Scientist: A cysteine sits in a loop at this site, close to a phenylalanine and a tyrosine. The target is a bacterial protein containing a colicin D immunity protein domain.

Target sequence: MTKREQLYYLLEAFKRGEYDIPTFCEAYQDVFYPDIPYDELTHSELAVFDALGEVVARFSPHEDDFKACPGFYRTAKEIEAAIQKASSDLSKQS

Starting minibinder: GPRRARRRVTIYAPDGRVIEVVGRQTESPNVLEVELPDGTVLDLVRDWPPGRPPRLIVRRPPRLRSPETLAILIAAANADYFDWDEEVEDAQ

Predicted complex (target, then binder):
């Protein structure tokens, strides 16, 4: 599978309930970083996947992290919303 | 080989702060493994967008346990620029 195919697979697998939030964030970061697949993605796709990457890389399930650094970490709800937005944005690019 | 290349990364934040990080080179030329004094390990990733300057990404940000971790996270997220190949040290 190419990185592009893996990224789309992760979005669909999450939609099907195959991944919880922490597992999705781990898998996404393993696919997207390092060596972001600039040669596989259109500029529009890249913008979506890069924005999602910034959100998933900041995921924390720990309340202390949010208290220590307000505004840096992202909650599971924010991750879910970001995944839904990414899927929506990609579907509009056909 | 038994020796690992070490690299110094100097991060220049928009507020004028200068943060120096030292880590061990991984198999990827763009990934540095940084171990903080509290034993926490993070990956500092250099990304090369086509036609643009390289940027820093912290992959798998560790749980916030120390001011050093927080400083690195903030600096990497907000860096104006950085120097990647500042120095190589012997491990032994």
């Amino acid at each position: 599978m190419t990185k592009r195919e893996q990224l789309y697979y992760l979005l669909e697998a999450f939609k099907r309930g195959e991944y919880d939030i922490p597992t999705f964030c781990e898998a996404y970061q393993d696919v997207f970083y390092p060596d972001i697949p600039y040669d596989e993605l259109t500029h529009s796709e890249l913008a979506v996947f890069d924005a999602l990457g910034e959100v998933v890389a900041r995921f924390s399930p720990h309340e202390d992290d949010f208290k220590a650094c307000p505004g840096f970490y992202r909650t599971a709800k924010e991750i879910e919303a970001a995944i839904q937005k990414a899927s929506s944005d990609l579907s509009k690019q056909s | 080989g038994p020796r690992r290349a070490r690299r110094r990364v100097t991060i220049y934040a928009p507020d004028g702060r200068v943060i120096e990080v030292v880590g061990r080179q991984t198999e990827s030329p763009n990934v540095l493994e940084v171990e903080l004094p509290d034993g926490t390990v993070l990956d500092l990733v250099r990304d090369w967008p086509p036609g643009r300057p390289p940027r820093l990404i912290v992959r798998r940000p560790p749980r916030l346990r120390s001011p050093e971790t927080l400083a690195i996270l903030i600096a990497a997220a907000n860096a104006d620029y950085f120097d990647w190949d500042e120095e190589v040290e012997d491990a032994q």

Colleague: Every structure and binding verdict here is a prediction from a modeled interface, not a measurement. Each trial mutates the binder and is compared with the reference, the best design so far.

Scientist: Strand residue Ile57 rests against target Tyr33. Is Ile57Met predicted to be a help, a hindrance, or neither?

Colleague: A hindrance. Methionine still meets Tyr33, so the contacts don't explain it, though branched isoleucine may suit a strand better.

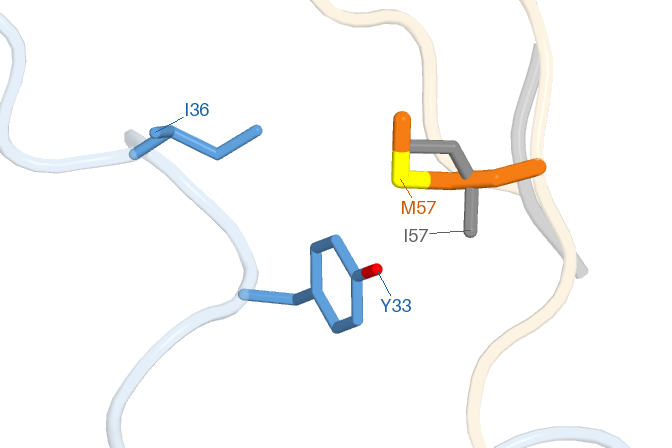
Ile57Met near target Tyr33 and Ile36, with the old side chain gray, the new one orange and target residues blue. Here and below, any dashes link polar atoms that lie close in one sampled model; the text counts only contacts that most of the models share.

Scientist: Loop residue Leu64 hydrogen-bonds through its backbone to target Asp65, and helix residue Leu70 touches target Cys69. Rate Leu64Lys + Leu70Ala.

Colleague: Neutral, by prediction, so the reference stands. Lysine only grazes Asp65 and alanine still reaches Cys69. Neither leucine seems essential.

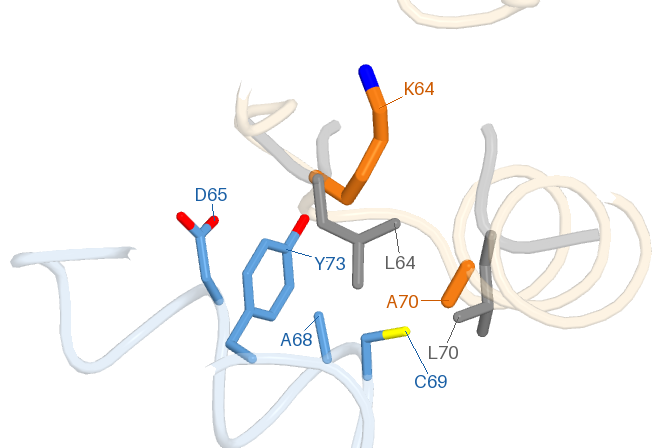
Leu64Lys + Leu70Ala near target Asp65, Ala68, Cys69 and Tyr73.

Scientist: Strand residue Asp47 touches target Ile36 and hydrogen-bonds to target Tyr38, which loop residue Pro50 also contacts. Does Asp47Ser + Pro50Ile make the binder less sticky?

Colleague: Yes, less sticky in the prediction, with no dependable pose. Losing either the hydrogen bond or proline's rigidity could be responsible.

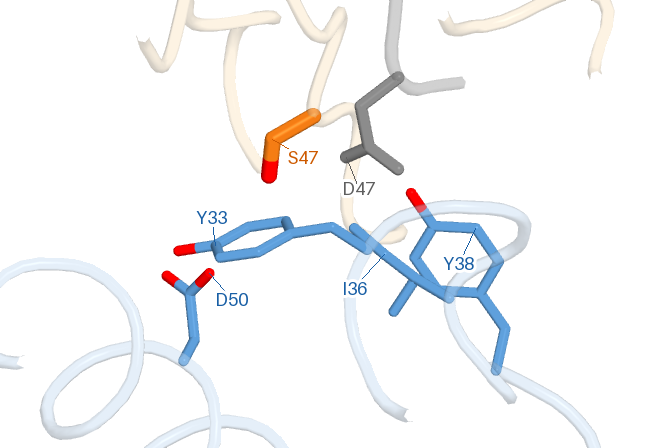
Asp47Ser near target Tyr33, Ile36, Tyr38 and Asp50.

Scientist: Strand residue Val45 lies against target Pro34. Tighter or looser after Val45Ile?

Colleague: Predicted tighter, and this becomes the reference. Isoleucine keeps that contact, and its extra carbon probably fills the space by the proline ring better.

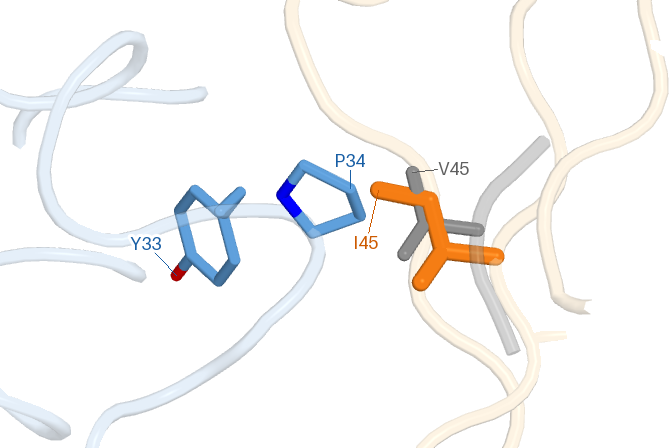
Val45Ile near target Tyr33 and Pro34.

Scientist: Strand residue Arg55 forms a salt bridge with target Asp50 and a hydrogen bond with target Tyr38. Your verdict on Arg55Leu?

Colleague: A major hindrance in the model, which finds no reliable pose. Leucine can make neither interaction, so the arginine is probably an anchor.

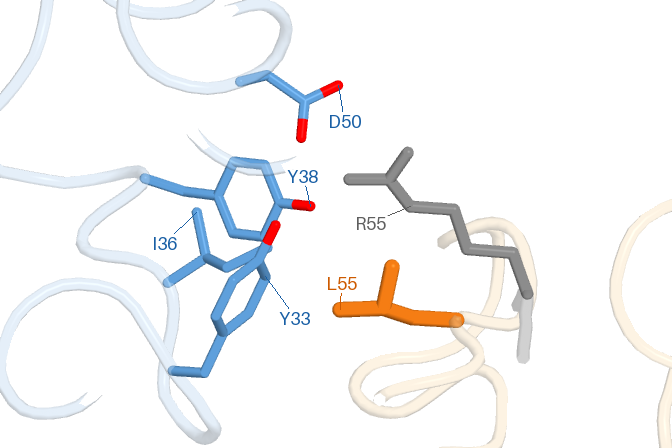
Arg55Leu laid onto the earlier design's pose, near target Tyr33, Ile36, Tyr38 and Asp50.

Scientist: In this reference, Leu64 touches target Tyr73. How does Leu64Glu rate?

Colleague: Harmful, the prediction says. Glutamate finds no lasting partner, and binder Arg63 loses its salt bridge to target Asp64. The target's Asp64 and Asp65 likely repel the added negative charge.

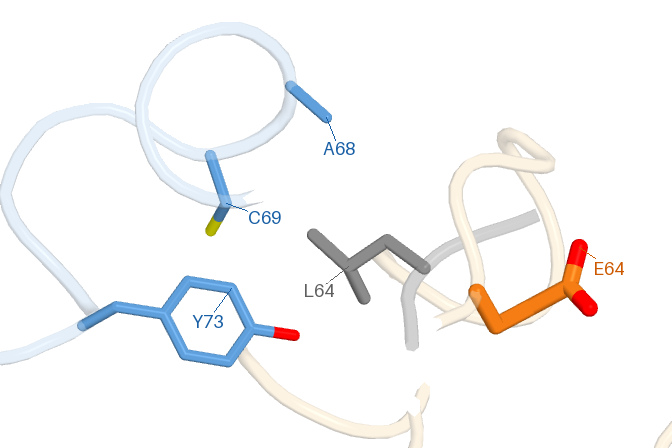
Leu64Glu near target Ala68, Cys69 and Tyr73.

Scientist: Ile57 meets target Tyr33, while loop residue Pro61 meets target Ala57 and Phe72. Is the binder less sticky with Ile57Trp + Pro61Met?

Colleague: Yes, as modeled. Tryptophan adds target Asp50 and Glu54, and methionine adds target Arg58 and Tyr73. But binder Arg59 shifts from target Tyr33 to Gln29, and binder Arg60 loses its salt bridge to target Glu26. The added bulk may displace neighbors, though neither mutation can be singled out.

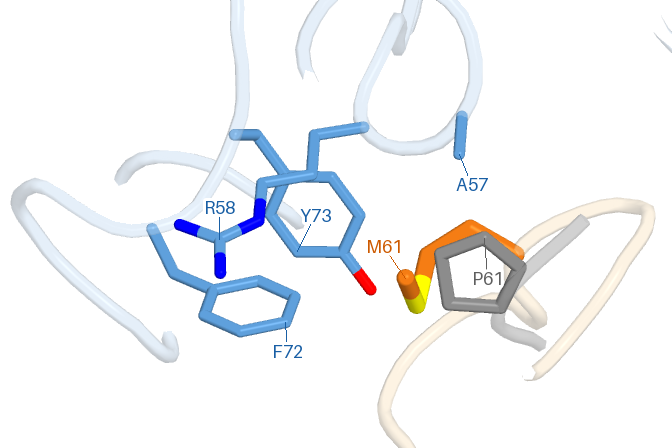
Pro61Met near target Ala57, Arg58, Phe72 and Tyr73.

Scientist: Helix residue Ala77 just brushes target Arg58. Tighter or looser with Ala77Tyr?

Colleague: Neither, really, by prediction. Tyrosine reaches target Phe72, but that contact apparently adds little, and alanine stays.

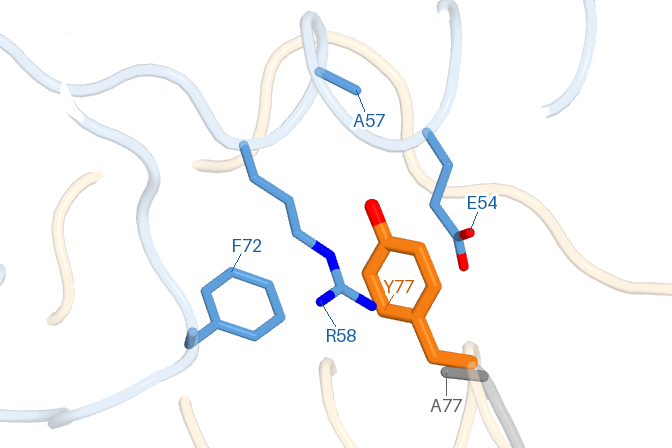
Ala77Tyr near target Glu54, Ala57, Arg58 and Phe72.

Scientist: Loop residue Arg65 has no consistent partner, and Leu70 touches target Cys69. Does Arg65Pro + Leu70Asn help or hinder?

Colleague: A predicted help, and both enter the reference. Proline nestles against target Ala68 and Tyr73, while asparagine keeps Cys69 and hydrogen-bonds to the Ala68 backbone. Binder Leu64 moves from Tyr73 to target Asp64 and Asp65, and binder Arg59 and Arg60 give up some contact. A stiffer loop or the new bond could explain the gain.

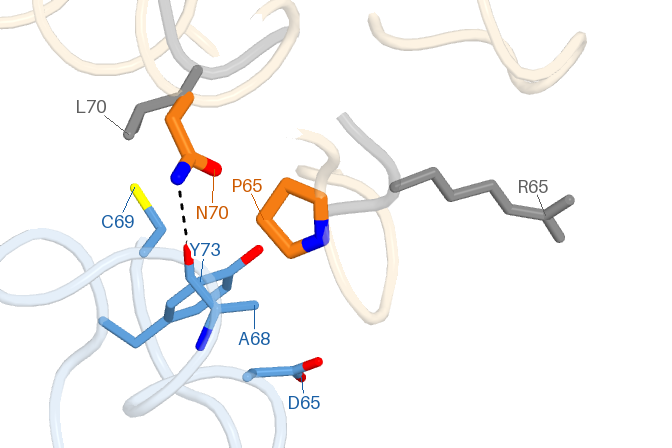
Arg65Pro + Leu70Asn near target Asp65, Ala68, Cys69 and Tyr73.

Scientist: Loop residue Arg63 touches target His62 and forms a salt bridge with target Asp65. Helix residue Leu73 leans on target Phe72. Rate Arg63Phe + Leu73Lys.

Colleague: Very harmful, as computed. Phenylalanine keeps His62 but loses the salt bridge, and lysine brings charge beside the Phe72 ring. Either could be costly. Contacts around them shift too, with binder Pro62 losing its backbone bond to target Tyr73.

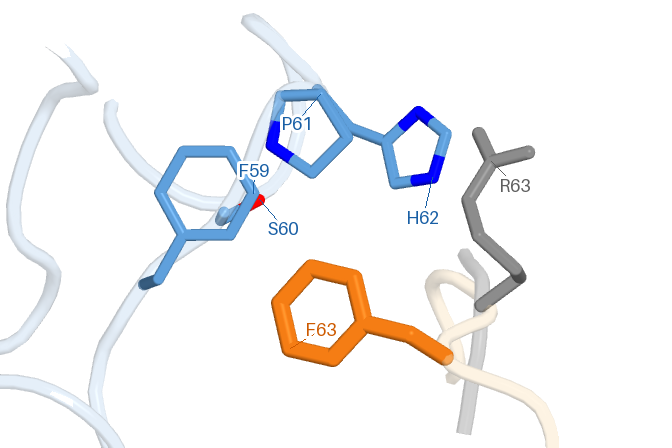
Arg63Phe, with the old binder laid onto the new pose, near target Phe59, Ser60, Pro61 and His62.

Scientist: Take Leu73 alone, against target Phe72. Does Leu73Met reduce stickiness?

Colleague: No, it is predicted about equally sticky, so it isn't kept. Methionine touches target Cys69 as well as Phe72, and binder Val58 meets Phe72 too. Either hydrophobic side chain seems to serve.

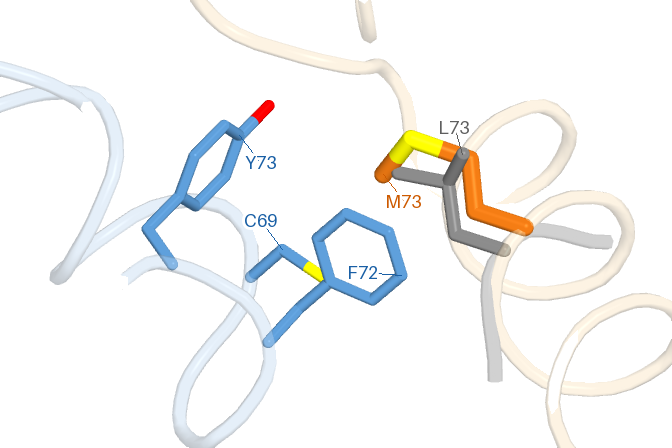
Leu73Met near target Cys69, Phe72 and Tyr73.

Scientist: Leu64 now touches target Asp64, with a backbone bond to target Asp65. Tighter or looser after Leu64Met?

Colleague: Neither, in the model. Both interactions persist, as one might expect when the hydrogen bond comes from the backbone and the charge is unchanged.

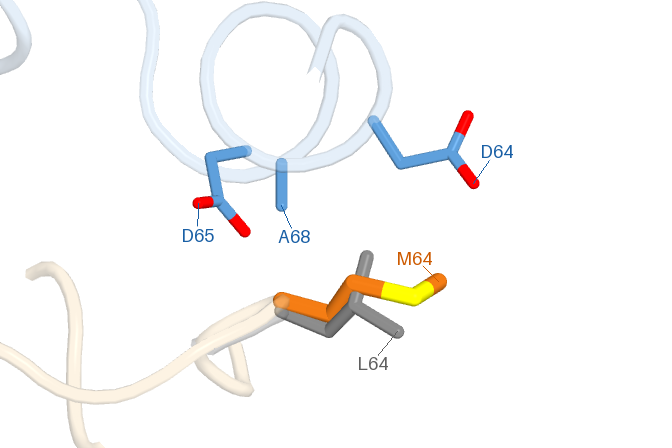
Leu64Met near target Asp64, Asp65 and Ala68.

Scientist: Arg55 pairs with target Asp50, and the backbone of loop residue Pro62 bonds to target Tyr73. Your verdict on Arg55Leu + Pro62Met?

Colleague: A large predicted hindrance, with no trustworthy pose. Arg55Leu is similarly damaging alone, so this says little about Pro62Met.

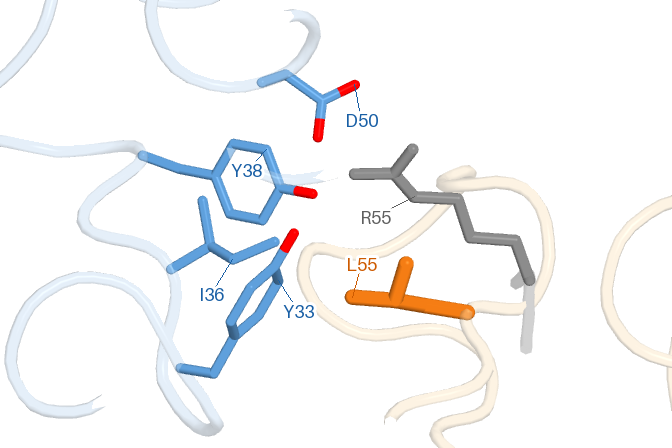
Arg55Leu laid onto the earlier design's pose, near target Tyr33, Ile36, Tyr38 and Asp50.

Scientist: Helix residue Ile74 contacts target Cys69. How would you rate Ile74Met?

Colleague: Neutral, the model suggests, so isoleucine stays. Methionine adds target Phe72, as does binder Val58, but more contact with that ring again seems to bring little.

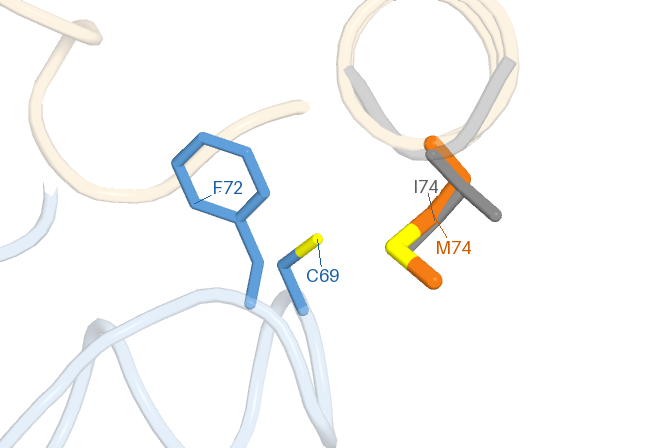
Ile74Met near target Cys69 and Phe72.

Scientist: Loop residue Ser28 has no regular target contact, and Leu73 rests on target Phe72. Less sticky with Ser28Asn + Leu73Met?

Colleague: No, stickier by prediction, and the pair joins the reference. Asparagine hydrogen-bonds to target Asp35, and methionine spans target Cys69 and Phe72. Since Leu73Met alone is neutral, the gain probably comes from asparagine reaching farther than serine.

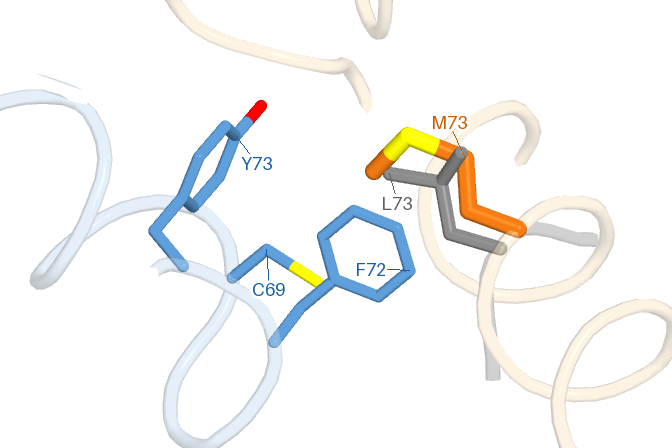
Leu73Met near target Cys69, Phe72 and Tyr73.

Scientist: Ile45 touches target Tyr33 and Pro34, while Asn70 touches target Cys69 and bonds to the backbone of target Ala68. Tighter or looser after Ile45Val + Asn70Asp?

Colleague: Much looser, as predicted. Valine keeps only Pro34, undoing an earlier gain. Aspartate keeps Cys69 but loses the bond, plausibly because it cannot donate a hydrogen to a backbone carbonyl. Both may contribute.

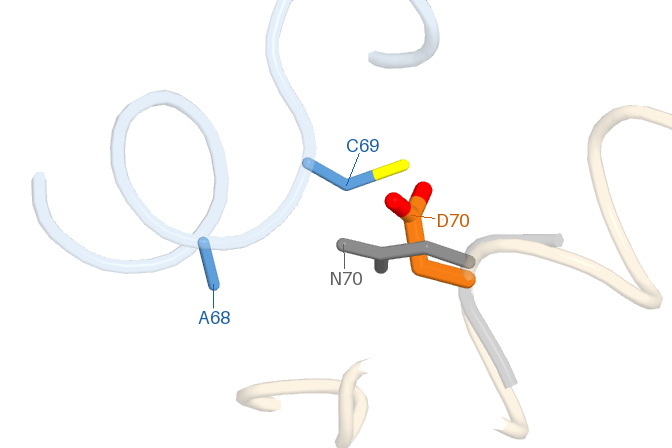
Asn70Asp near target Ala68 and Cys69.

Scientist: Asp47 hydrogen-bonds to target Tyr38, and Met73 covers target Cys69 and Phe72. Is Asp47Met + Met73Trp a help or a hindrance?

Colleague: A severe hindrance in the prediction, and the pose is uncertain. Methionine is a poor hydrogen-bond partner, and tryptophan may be too large. Both trials replacing Asp47 fare badly, but neither isolates it.

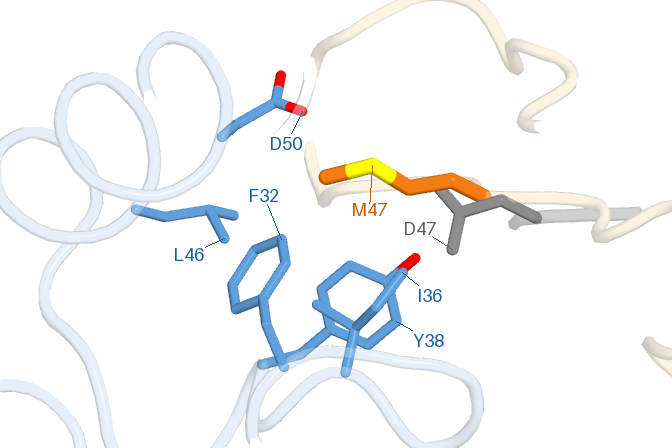
Asp47Met near target Phe32, Ile36, Tyr38, Leu46 and Asp50.

Scientist: Pro61 now sits against target Phe72 and Tyr73. Rate Pro61Leu.

Colleague: Beneficial, by prediction, making it the reference. Leucine keeps both rings and adds target Arg58. Binder Arg59 gains a hydrogen bond to target Gln29 and a salt bridge to target Asp30, though binder Ile74 leaves target Cys69. Leucine may fill this aromatic corner better. Methionine reaches it too, but its effect is entangled with Ile57Trp.

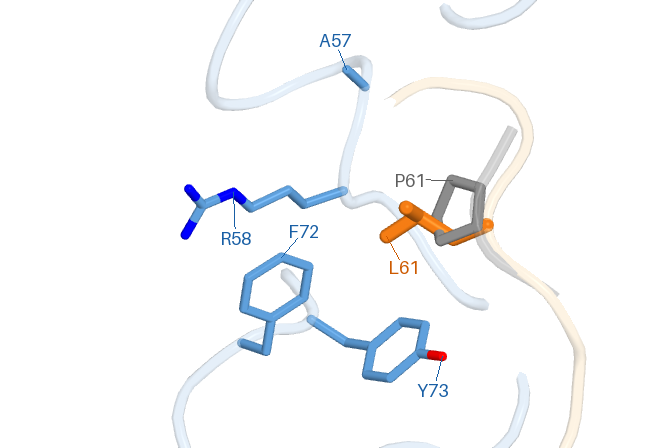
Pro61Leu near target Ala57, Arg58, Phe72 and Tyr73.

Scientist: Which design is best overall?

Colleague: That one, carrying Ser28Asn + Val45Ile + Pro61Leu + Arg65Pro + Leu70Asn + Leu73Met. It is predicted to bind far better than the start, with a confidently modeled interface.

Final sequence: GPRRARRRVTIYAPDGRVIEVVGRQTENPNVLEVELPDGTVLDLIRDWPPGRPPRLIVRRLPRLPSPETNAIMIAAANADYFDWDEEVEDAQ

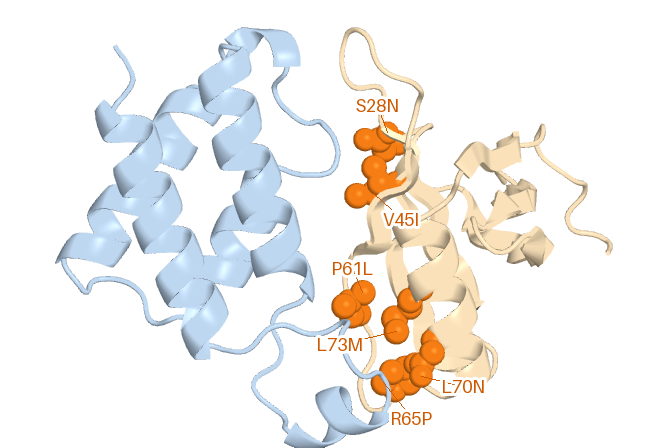
The final complex, with the target pale blue, the binder pale orange and side chains that differ from the start as orange spheres.

Scientist: So what does this target want from a binder?

Colleague: The predictions favor positive charge facing its aspartates. The clearest case is binder Arg55 at target Asp50, with binder Arg59 at target Asp30 and binder Arg63 at target Asp64 and Asp65 following the pattern.

They favor medium-sized hydrophobic side chains against its rings: binder Ile45 and Ile57 along the target's Tyr33 and Pro34, and binder Leu61, Pro65 and Met73 around its Phe72 and Tyr73. They also favor well-placed hydrogen bonds, from binder Asn28 to target Asp35, binder Asp47 to target Tyr38, and binder Asn70 to the backbone of target Ala68. Support for several of these comes only from paired mutations.

They disfavor leucine at binder position 55, methionine at 57 and glutamate at 64. Paired trials also caution against replacing binder Asp47 or Arg63, aspartate at 70, and lysine or tryptophan at 73. Simply adding contact with target Phe72 brings no predicted gain.